The surface this nanobody covers on the nickel insertion protein of Lactiplantibacillus plantarum spans a strand, the loop that follows it, one face of a helix and the end of the chain. Structures and binding effects here are all predictions, made by assessing modelled interfaces, and none is measured.

Target sequence: KLTVLGNVNDKDLLTKLILQETTTIGVRYQTWQRTIMQRHFLTVATPYGNVQVKVATYQDIEKKMPEYADCAQRAQQFHIPFRMVYQAALVAVSKKY

Starting nanobody: QVQLVESGGGLVQAGGSLRLSCAASGSISSMDFVGWYRQAPGKQRELVAVIHSGGITNYADSVEGRSTISSDNAKNTVYLQLSSLKPEDTAVYYCNAFRPLRTPTGEGDSYWGQGTQVTVSS

Backbone model:
């Protein structure tokens, strides 16, 4: 079973590609709607320096995700585990702005 | 404002132990992070251990398994227990208390003590 996810504008292109590159003589398709969270970044201070945190929101749902690259850089600079920086960023961002 | 005073340093033989204390003039529990750093002559200051609000502790790789950070909120003091000391642990040890400010620009309050000397002889 081959499943391809693409933009609706690419349907004919992807259909042609599947028919050309496989042994199938038919392609089933469906259009999906999706809900996506609003996203923005905050900069939070930690003892190891500043870390950007992605904040995603939808209604009363909120997700806070420290950026991997910032946490990795700080961890390397301080010779400490990545999780230590990640946890510090979560503590810092949990105080509302 | 928080003032921090370290104590417990001194001269110790390799393999020995010390307990460092960091006494605060203000409430230490109002700080989100309290930690210990050290600086040997000619080297940059480096992290040793941190205790987070909520009691989570973290250690630098160089002291993992040989150190314990703890807090006593009733005495407004944070401790660092060092064991199996090595000559390379010789440094001035500093206490730091850090509180992120509630701004989107990443500011925070950072308070440092004066330091306490730890010397490990071979």
């Amino acid at each position: 079973k081959l499943t391809v996810l693409g933009n609706v504008n690419d349907k004919d292109l992807l259909t042609k590609l599947i028919l050309q590159e496989t042994t199938t003589i038919g392609v089933r398709y469906q259009t999906w709607q999706r809900t996506i969270m609003q996203r923005h970044f905050l900069t939070v201070a930690t003892p190891y320096g500043n870390v950007q945190v992605k904040v995603a929101t939808y209604q009363d749902i909120e997700k806070k995700m420290p950026e991997y690259a910032d946490c990795a850089q700080r961890a390397q600079q301080f010779h400490i585990p990545f999780r230590m920086v990640y946890q510090a960023a979560l503590v810092a961002v949990s105080k509302k702005y | 404002q928080v003032q921090l005073v370290e104590s417990g340093g001194g001269l110790v033989q390799a393999g020995g132990s010390l307990r460092l204390s960091c006494a605060a003039s203000g409430s230490i529990s109002s700080m989100d992070f309290v930690g210990w750093y050290r600086q040997a002559p000619g080297k940059q200051r480096e992290l040793v251990a941190v205790i987070h609000s909520g009691g989570i502790t973290n250690y630098a790789d160089s002291v993992e398994g040989r150190s314990t950070i703890s807090s006593d909120n009733a005495k407004n003091t944070v401790y660092l227990q060092l064991s199996s000391l090595k000559p390379e642990d010789t440094a001035v040890y500093y206490c730091n208390a850090f509180r992120p400010l509630r701004t989107p620009t990443g500011e925070g309050d950072s308070y440092w003590g004066q330091g306490t000397q730890v010397t490990v002889s071979s």

Numbering is sequential along each chain and follows no antibody scheme. Replacements are always in the binder, and each candidate is compared with the parent sequence, the best design so far.

What does V50I/N58D/R102E/P104D do to the starting nanobody? It makes it more likely to bind, by the model, and becomes the parent sequence. The start has no reliable placement on the target. Now, in CDR2, Ile50 rests on target Pro47, while Asp58 forms a salt bridge with target Arg83 and touches Met84. In CDR3, Glu102 lies against target Lys95, and Asp104 meets target Leu42 and hydrogen-bonds to the Thr43 backbone. Added negative charge plausibly suits this site's basic residues, but no single replacement can be credited.

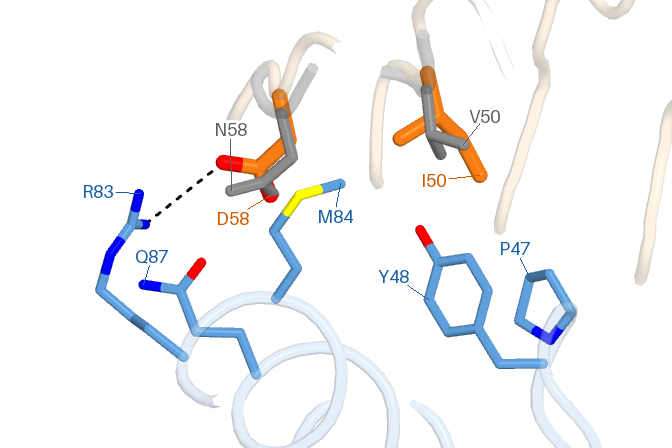
N58D and V50I near target Pro47, Arg83 and Met84, with old side chains gray, new ones orange and target residues blue. These views use one predicted model apiece and draw its polar contacts as dashes; only those that persist from model to model count as bonds in the text.

How does I50N/E102F/T105H/E107G compare? It is computed to be unfavorable and is set aside. The model cannot place it with confidence. Polar asparagine may be a poor partner for target Pro47, and two acidic residues disappear, including the one against target Lys95, but these effects cannot be separated.

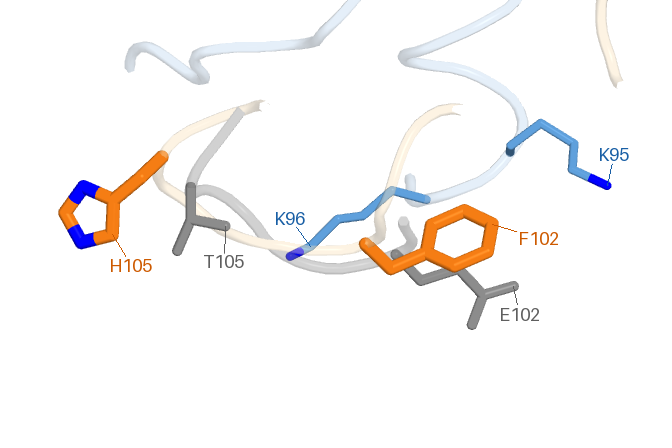
E102F and T105H with target Lys95 and Lys96.

What about F33I/I50V/P100S/S110E? This candidate is less likely to bind, by the model, so the parent sequence stays. No dependable complex emerges. In the parent, Phe33 of CDR1 covers target Pro47, Ala88 and Val91, Ile50 also meets Pro47, and Pro100 sits on target Ala92. Shrinking all three may leave this nonpolar surface poorly filled. Binder Ser110 has no consistent contact to lose.

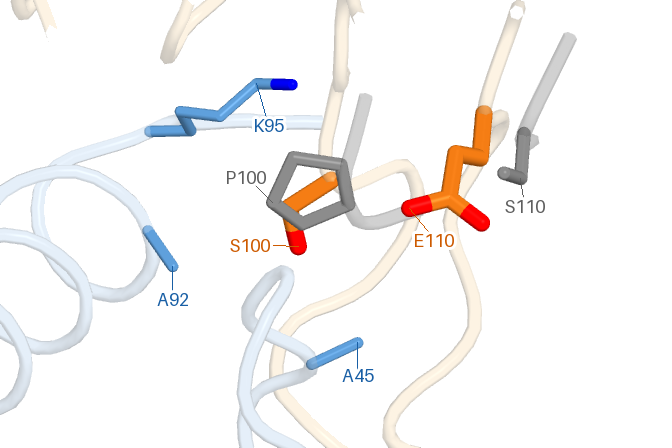
P100S and S110E with target Ala45, Ala92 and Lys95.

What happens with G108N in CDR3? The replacement is predicted to be advantageous and is carried forward. Glycine only grazes target Ala45, whereas asparagine settles against it. A modest side chain may fill a little space at the edge of the interface.

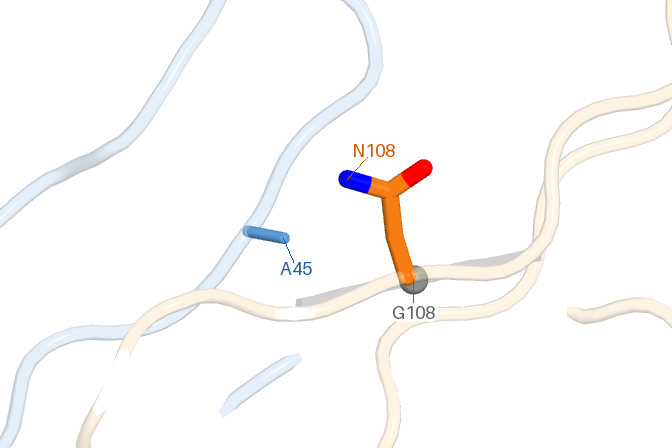
G108N beside target Ala45.

How does F33A/P100S/E102G/T105Y fare? It is predicted to be damaging and is not kept. Binder Ala33 hardly reaches target Pro47 and loses Ala88 and Val91, Ser100 loses target Ala92, and Gly102 leaves target Lys95. Binder Asp32 and His52 also lose their packing on target Lys95 and Val91, respectively. Tyr105 gains a backbone hydrogen bond with target Thr43, and binder Tyr37 meets target Phe78, but these gains apparently cannot offset the thinner central contact.

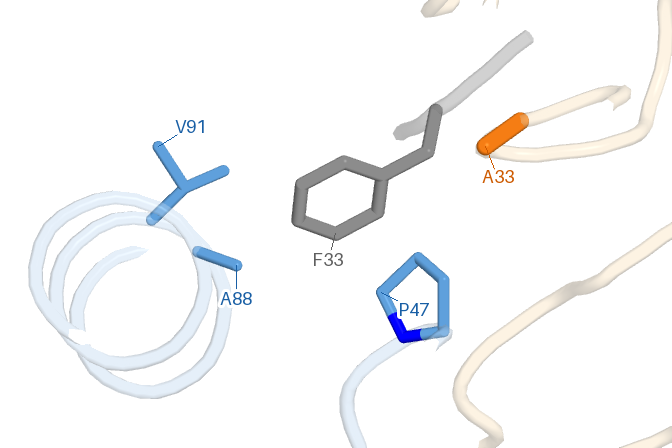
F33A with target Pro47, Ala88 and Val91.

What follows from H52F in CDR2? The model makes it much less likely to bind, and histidine stays. His52 lies against Val91 on the target helix, while the phenylalanine candidate has no trustworthy placement. The ring may be too large here, or histidine's polar nitrogens may matter.

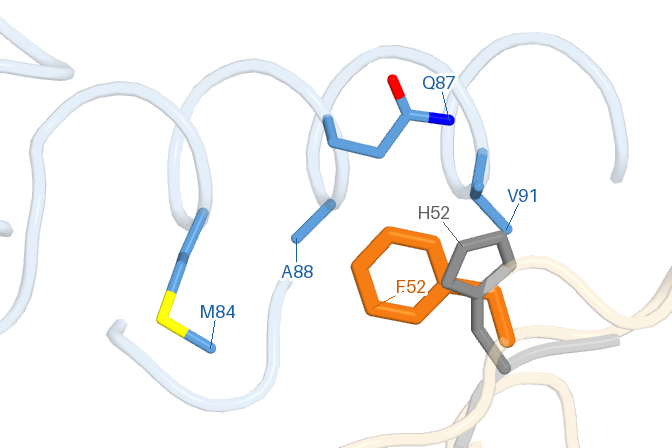
H52F with target Met84, Gln87, Ala88 and Val91.

What is the effect of G106A in CDR3? It is computed to be strongly unfavorable and is dropped. Gly106 skims target Thr43, Val44, Ala45 and Asn50, and with one added methyl group the model no longer settles on a complex. The loop may pass too close to the strand for a side chain, or need a backbone shape that glycine allows.

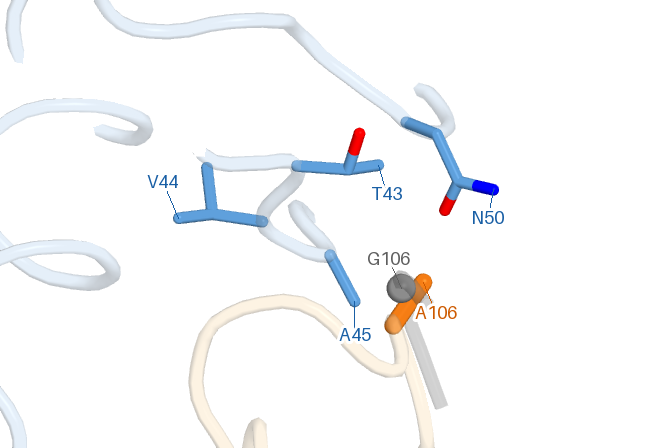
G106A with target Thr43, Val44, Ala45 and Asn50.

Where does N108W lead? It leads to a candidate less likely to bind, by the model, so asparagine remains. Tryptophan still lies against target Ala45, and binder His52 gains contact with target Ala88. The contacts do not explain the decline, though they show that touching Ala45 is not enough.

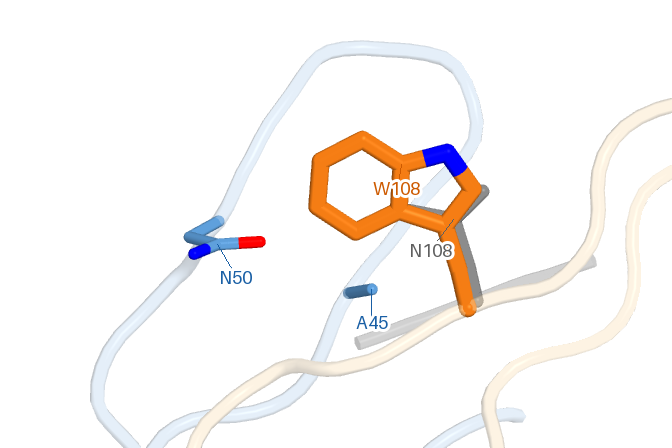
N108W with target Ala45 and Asn50.

What does the model make of H52Y/P100E/E102R/D104P? It predicts the set to be severely damaging, and the parent sequence stands. The candidate has no convincing position on the target. Arginine brings positive charge near target Lys95, proline removes the salt bridge that binder Asp104 makes with target Lys96 in this parent, and glutamate replaces the proline on target Ala45 and Ala92. Tyrosine at binder position 52 may share phenylalanine's difficulty. Any of these could contribute.

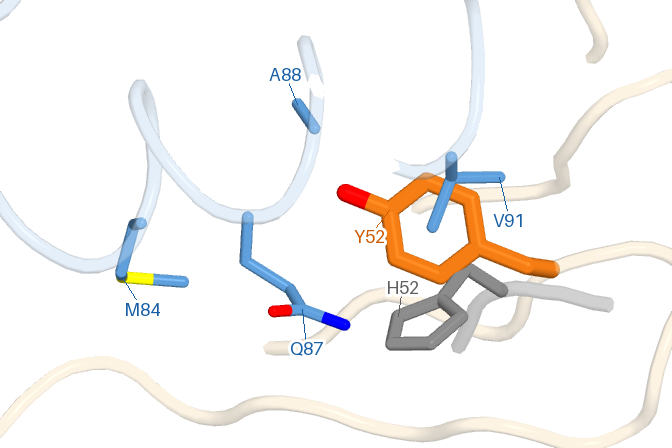
H52Y with target Met84, Gln87, Ala88 and Val91.

How does D32P/F33L/E102I/N108R turn out? Computed to be highly unfavorable, it is discarded. Its placement is uncertain. Binder Asp32, which forms a salt bridge with target Lys95, is removed along with Glu102 beside the same lysine, and an arginine is added. That shift in charge, together with the loss of the binder's Phe33 ring, offers a plausible explanation.

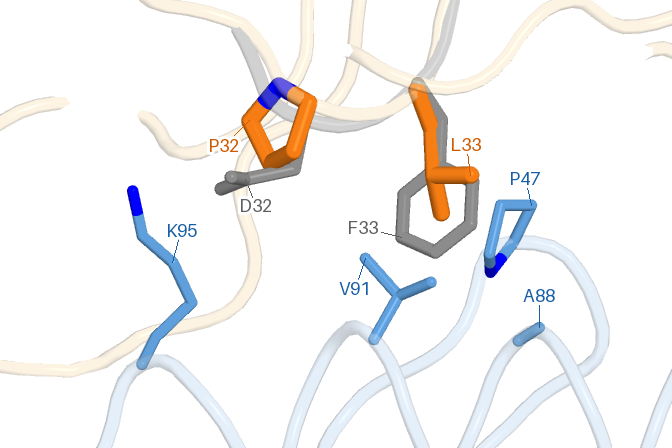
F33L and D32P, overlaid on the parent's pose, with target Pro47, Ala88, Val91 and Lys95.

What comes of T103V in CDR3? It is predicted to be strongly advantageous and joins the parent sequence. Threonine makes a hydrogen bond involving the backbone with target Lys96. Valine, similar in shape but with a methyl in place of the hydroxyl, instead rests on target Tyr97. Binder Pro100 also gains Tyr97, while Asn108 loosens from target Ala45. Nonpolar contact around the tyrosine ring appears to outweigh what is given up.

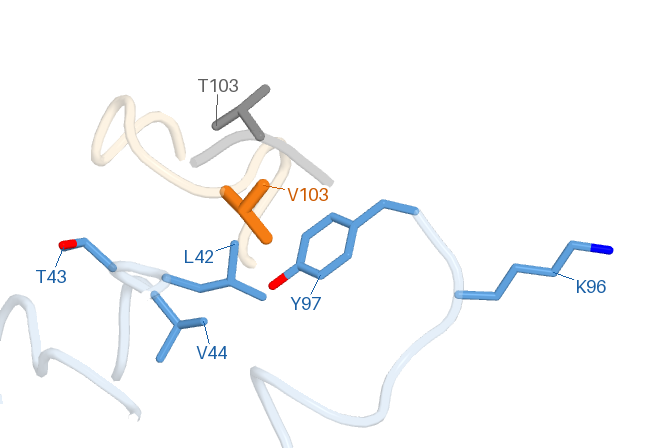
T103V with target Leu42, Thr43, Val44, Lys96 and Tyr97.

And I50L/Y59L/F98I/E102P? This candidate is far less likely to bind, by the model, and is not adopted. No reliable arrangement is found. In the parent, Phe98 spreads across target Ala45, Thr46 and Pro47, with Ile50 also on Pro47, whereas Tyr59 and Glu102 only brush the target. Reshaping the cover over Pro47 may be costly, although the new proline could also distort CDR3.

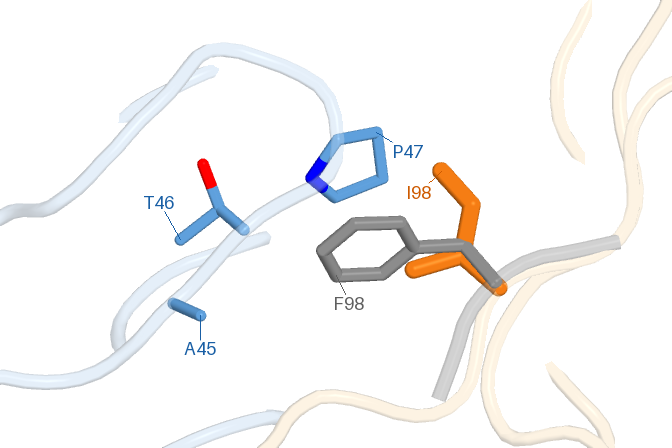
F98I, overlaid on the parent's pose, with target Ala45, Thr46 and Pro47.

What results from F98V/P100L/V103L/N108Y? The combination is predicted to be very damaging, leaving the parent sequence unchanged. The model cannot position it confidently. The parent's Pro100 touches target Ala45, Ala92, Lys95 and Tyr97 and has a backbone hydrogen bond with Lys95. It is replaced along with the binder's Phe98 ring and the valine on target Tyr97. All three positions remain hydrophobic, so shape may matter, but the four replacements cannot be judged individually.

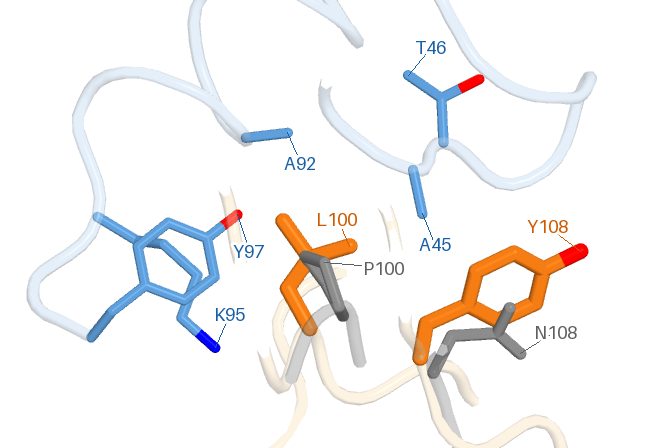
P100L and N108Y, overlaid on the parent's pose, with target Ala45, Thr46, Ala92, Lys95 and Tyr97.

How does E107Y perform? It is computed to be markedly unfavorable, and glutamate is retained. Both side chains merely graze target Ala45. Elsewhere, binder Asn108 regains Ala45, but Pro100 loses its packing on target Lys95 and Tyr97 and its hydrogen bond with Lys95. The effect seems indirect, perhaps through the shape or charge of CDR3.

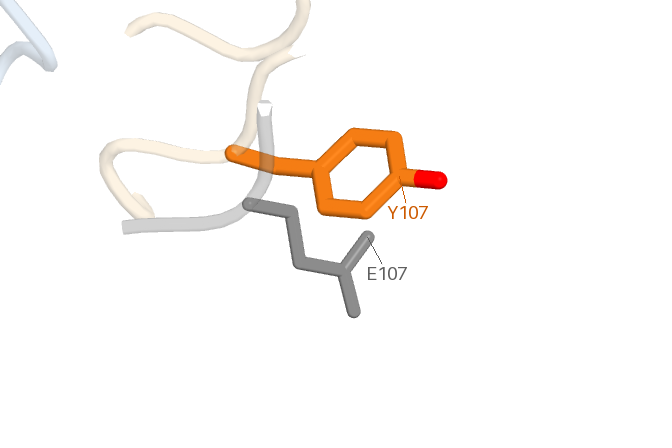
E107Y, with no target residue close enough to be drawn.

What does D32F do in CDR1? By the model, binding becomes much less likely, so aspartate stays. Phenylalanine still lies against target Lys95 but cannot form the salt bridge, and binder Pro100 loses its packing on that lysine. The charge pair probably helps hold Lys95 where both loops can reach it.

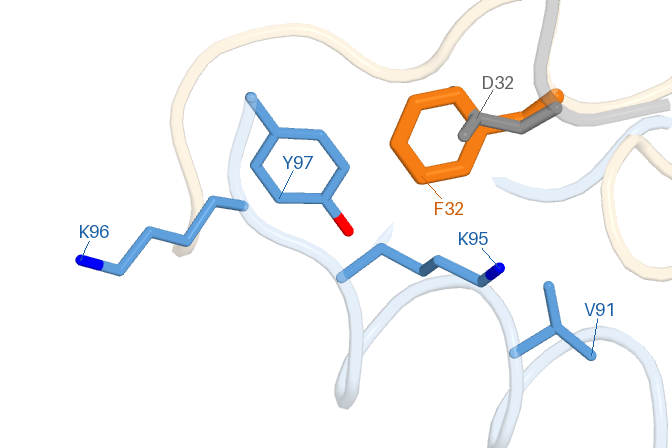
D32F with target Val91, Lys95, Lys96 and Tyr97.

What about L101V in CDR3? A large unfavorable effect is computed, and leucine is kept. Either residue makes only slight contact with target Tyr97. Binder Asn108 recovers target Ala45, but Pro100 loses its backbone hydrogen bond with target Lys95. Valine branches closer to the backbone and may shift the neighboring proline.

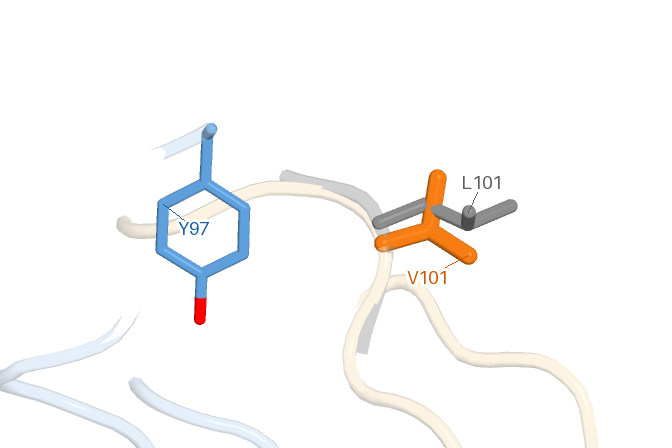
L101V beside target Tyr97.

The best design overall carries V50I/N58D/R102E/T103V/P104D/G108N. It is far more likely to bind than the start, by the model, and its interface is predicted with confidence.

Final nanobody: QVQLVESGGGLVQAGGSLRLSCAASGSISSMDFVGWYRQAPGKQRELVAIIHSGGITDYADSVEGRSTISSDNAKNTVYLQLSSLKPEDTAVYYCNAFRPLEVDTGENDSYWGQGTQVTVSS

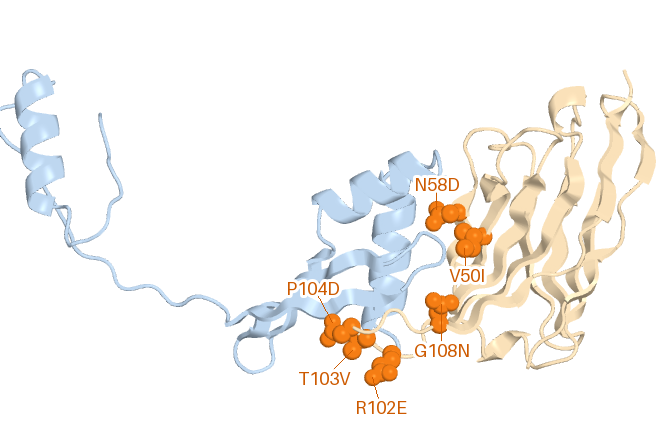
The whole final complex, with the target pale blue, the binder pale orange and side chains that differ from the start as orange spheres.

The predictions favor a closely fitted nonpolar center. Binder Phe33, Ile50 and Phe98 surround target Pro47, framework Leu47 meets target Tyr48 and Ile80, and His52 fits against target Gln87 and Val91. Binder Pro100 and Val103 cover target Tyr97, with Pro100 also linking Ala45, Ala92 and Lys95. Around this center they favor acidic side chains: Asp32 for target Lys95, Asp58 for target Arg83, and Asp104 hydrogen-bonding to the target Thr43 backbone.

Single replacements give the firmest guidance, favoring binder Asp32, His52, Leu101, Val103, Gly106, Glu107 and Asn108 over the alternatives tried alone. The other preferences rest on contacts and grouped changes. The predictions argue against large aromatics at binder positions 32, 52, 107 and 108, against even alanine at 106, and against changes that loosen Pro100 from the end of the target chain.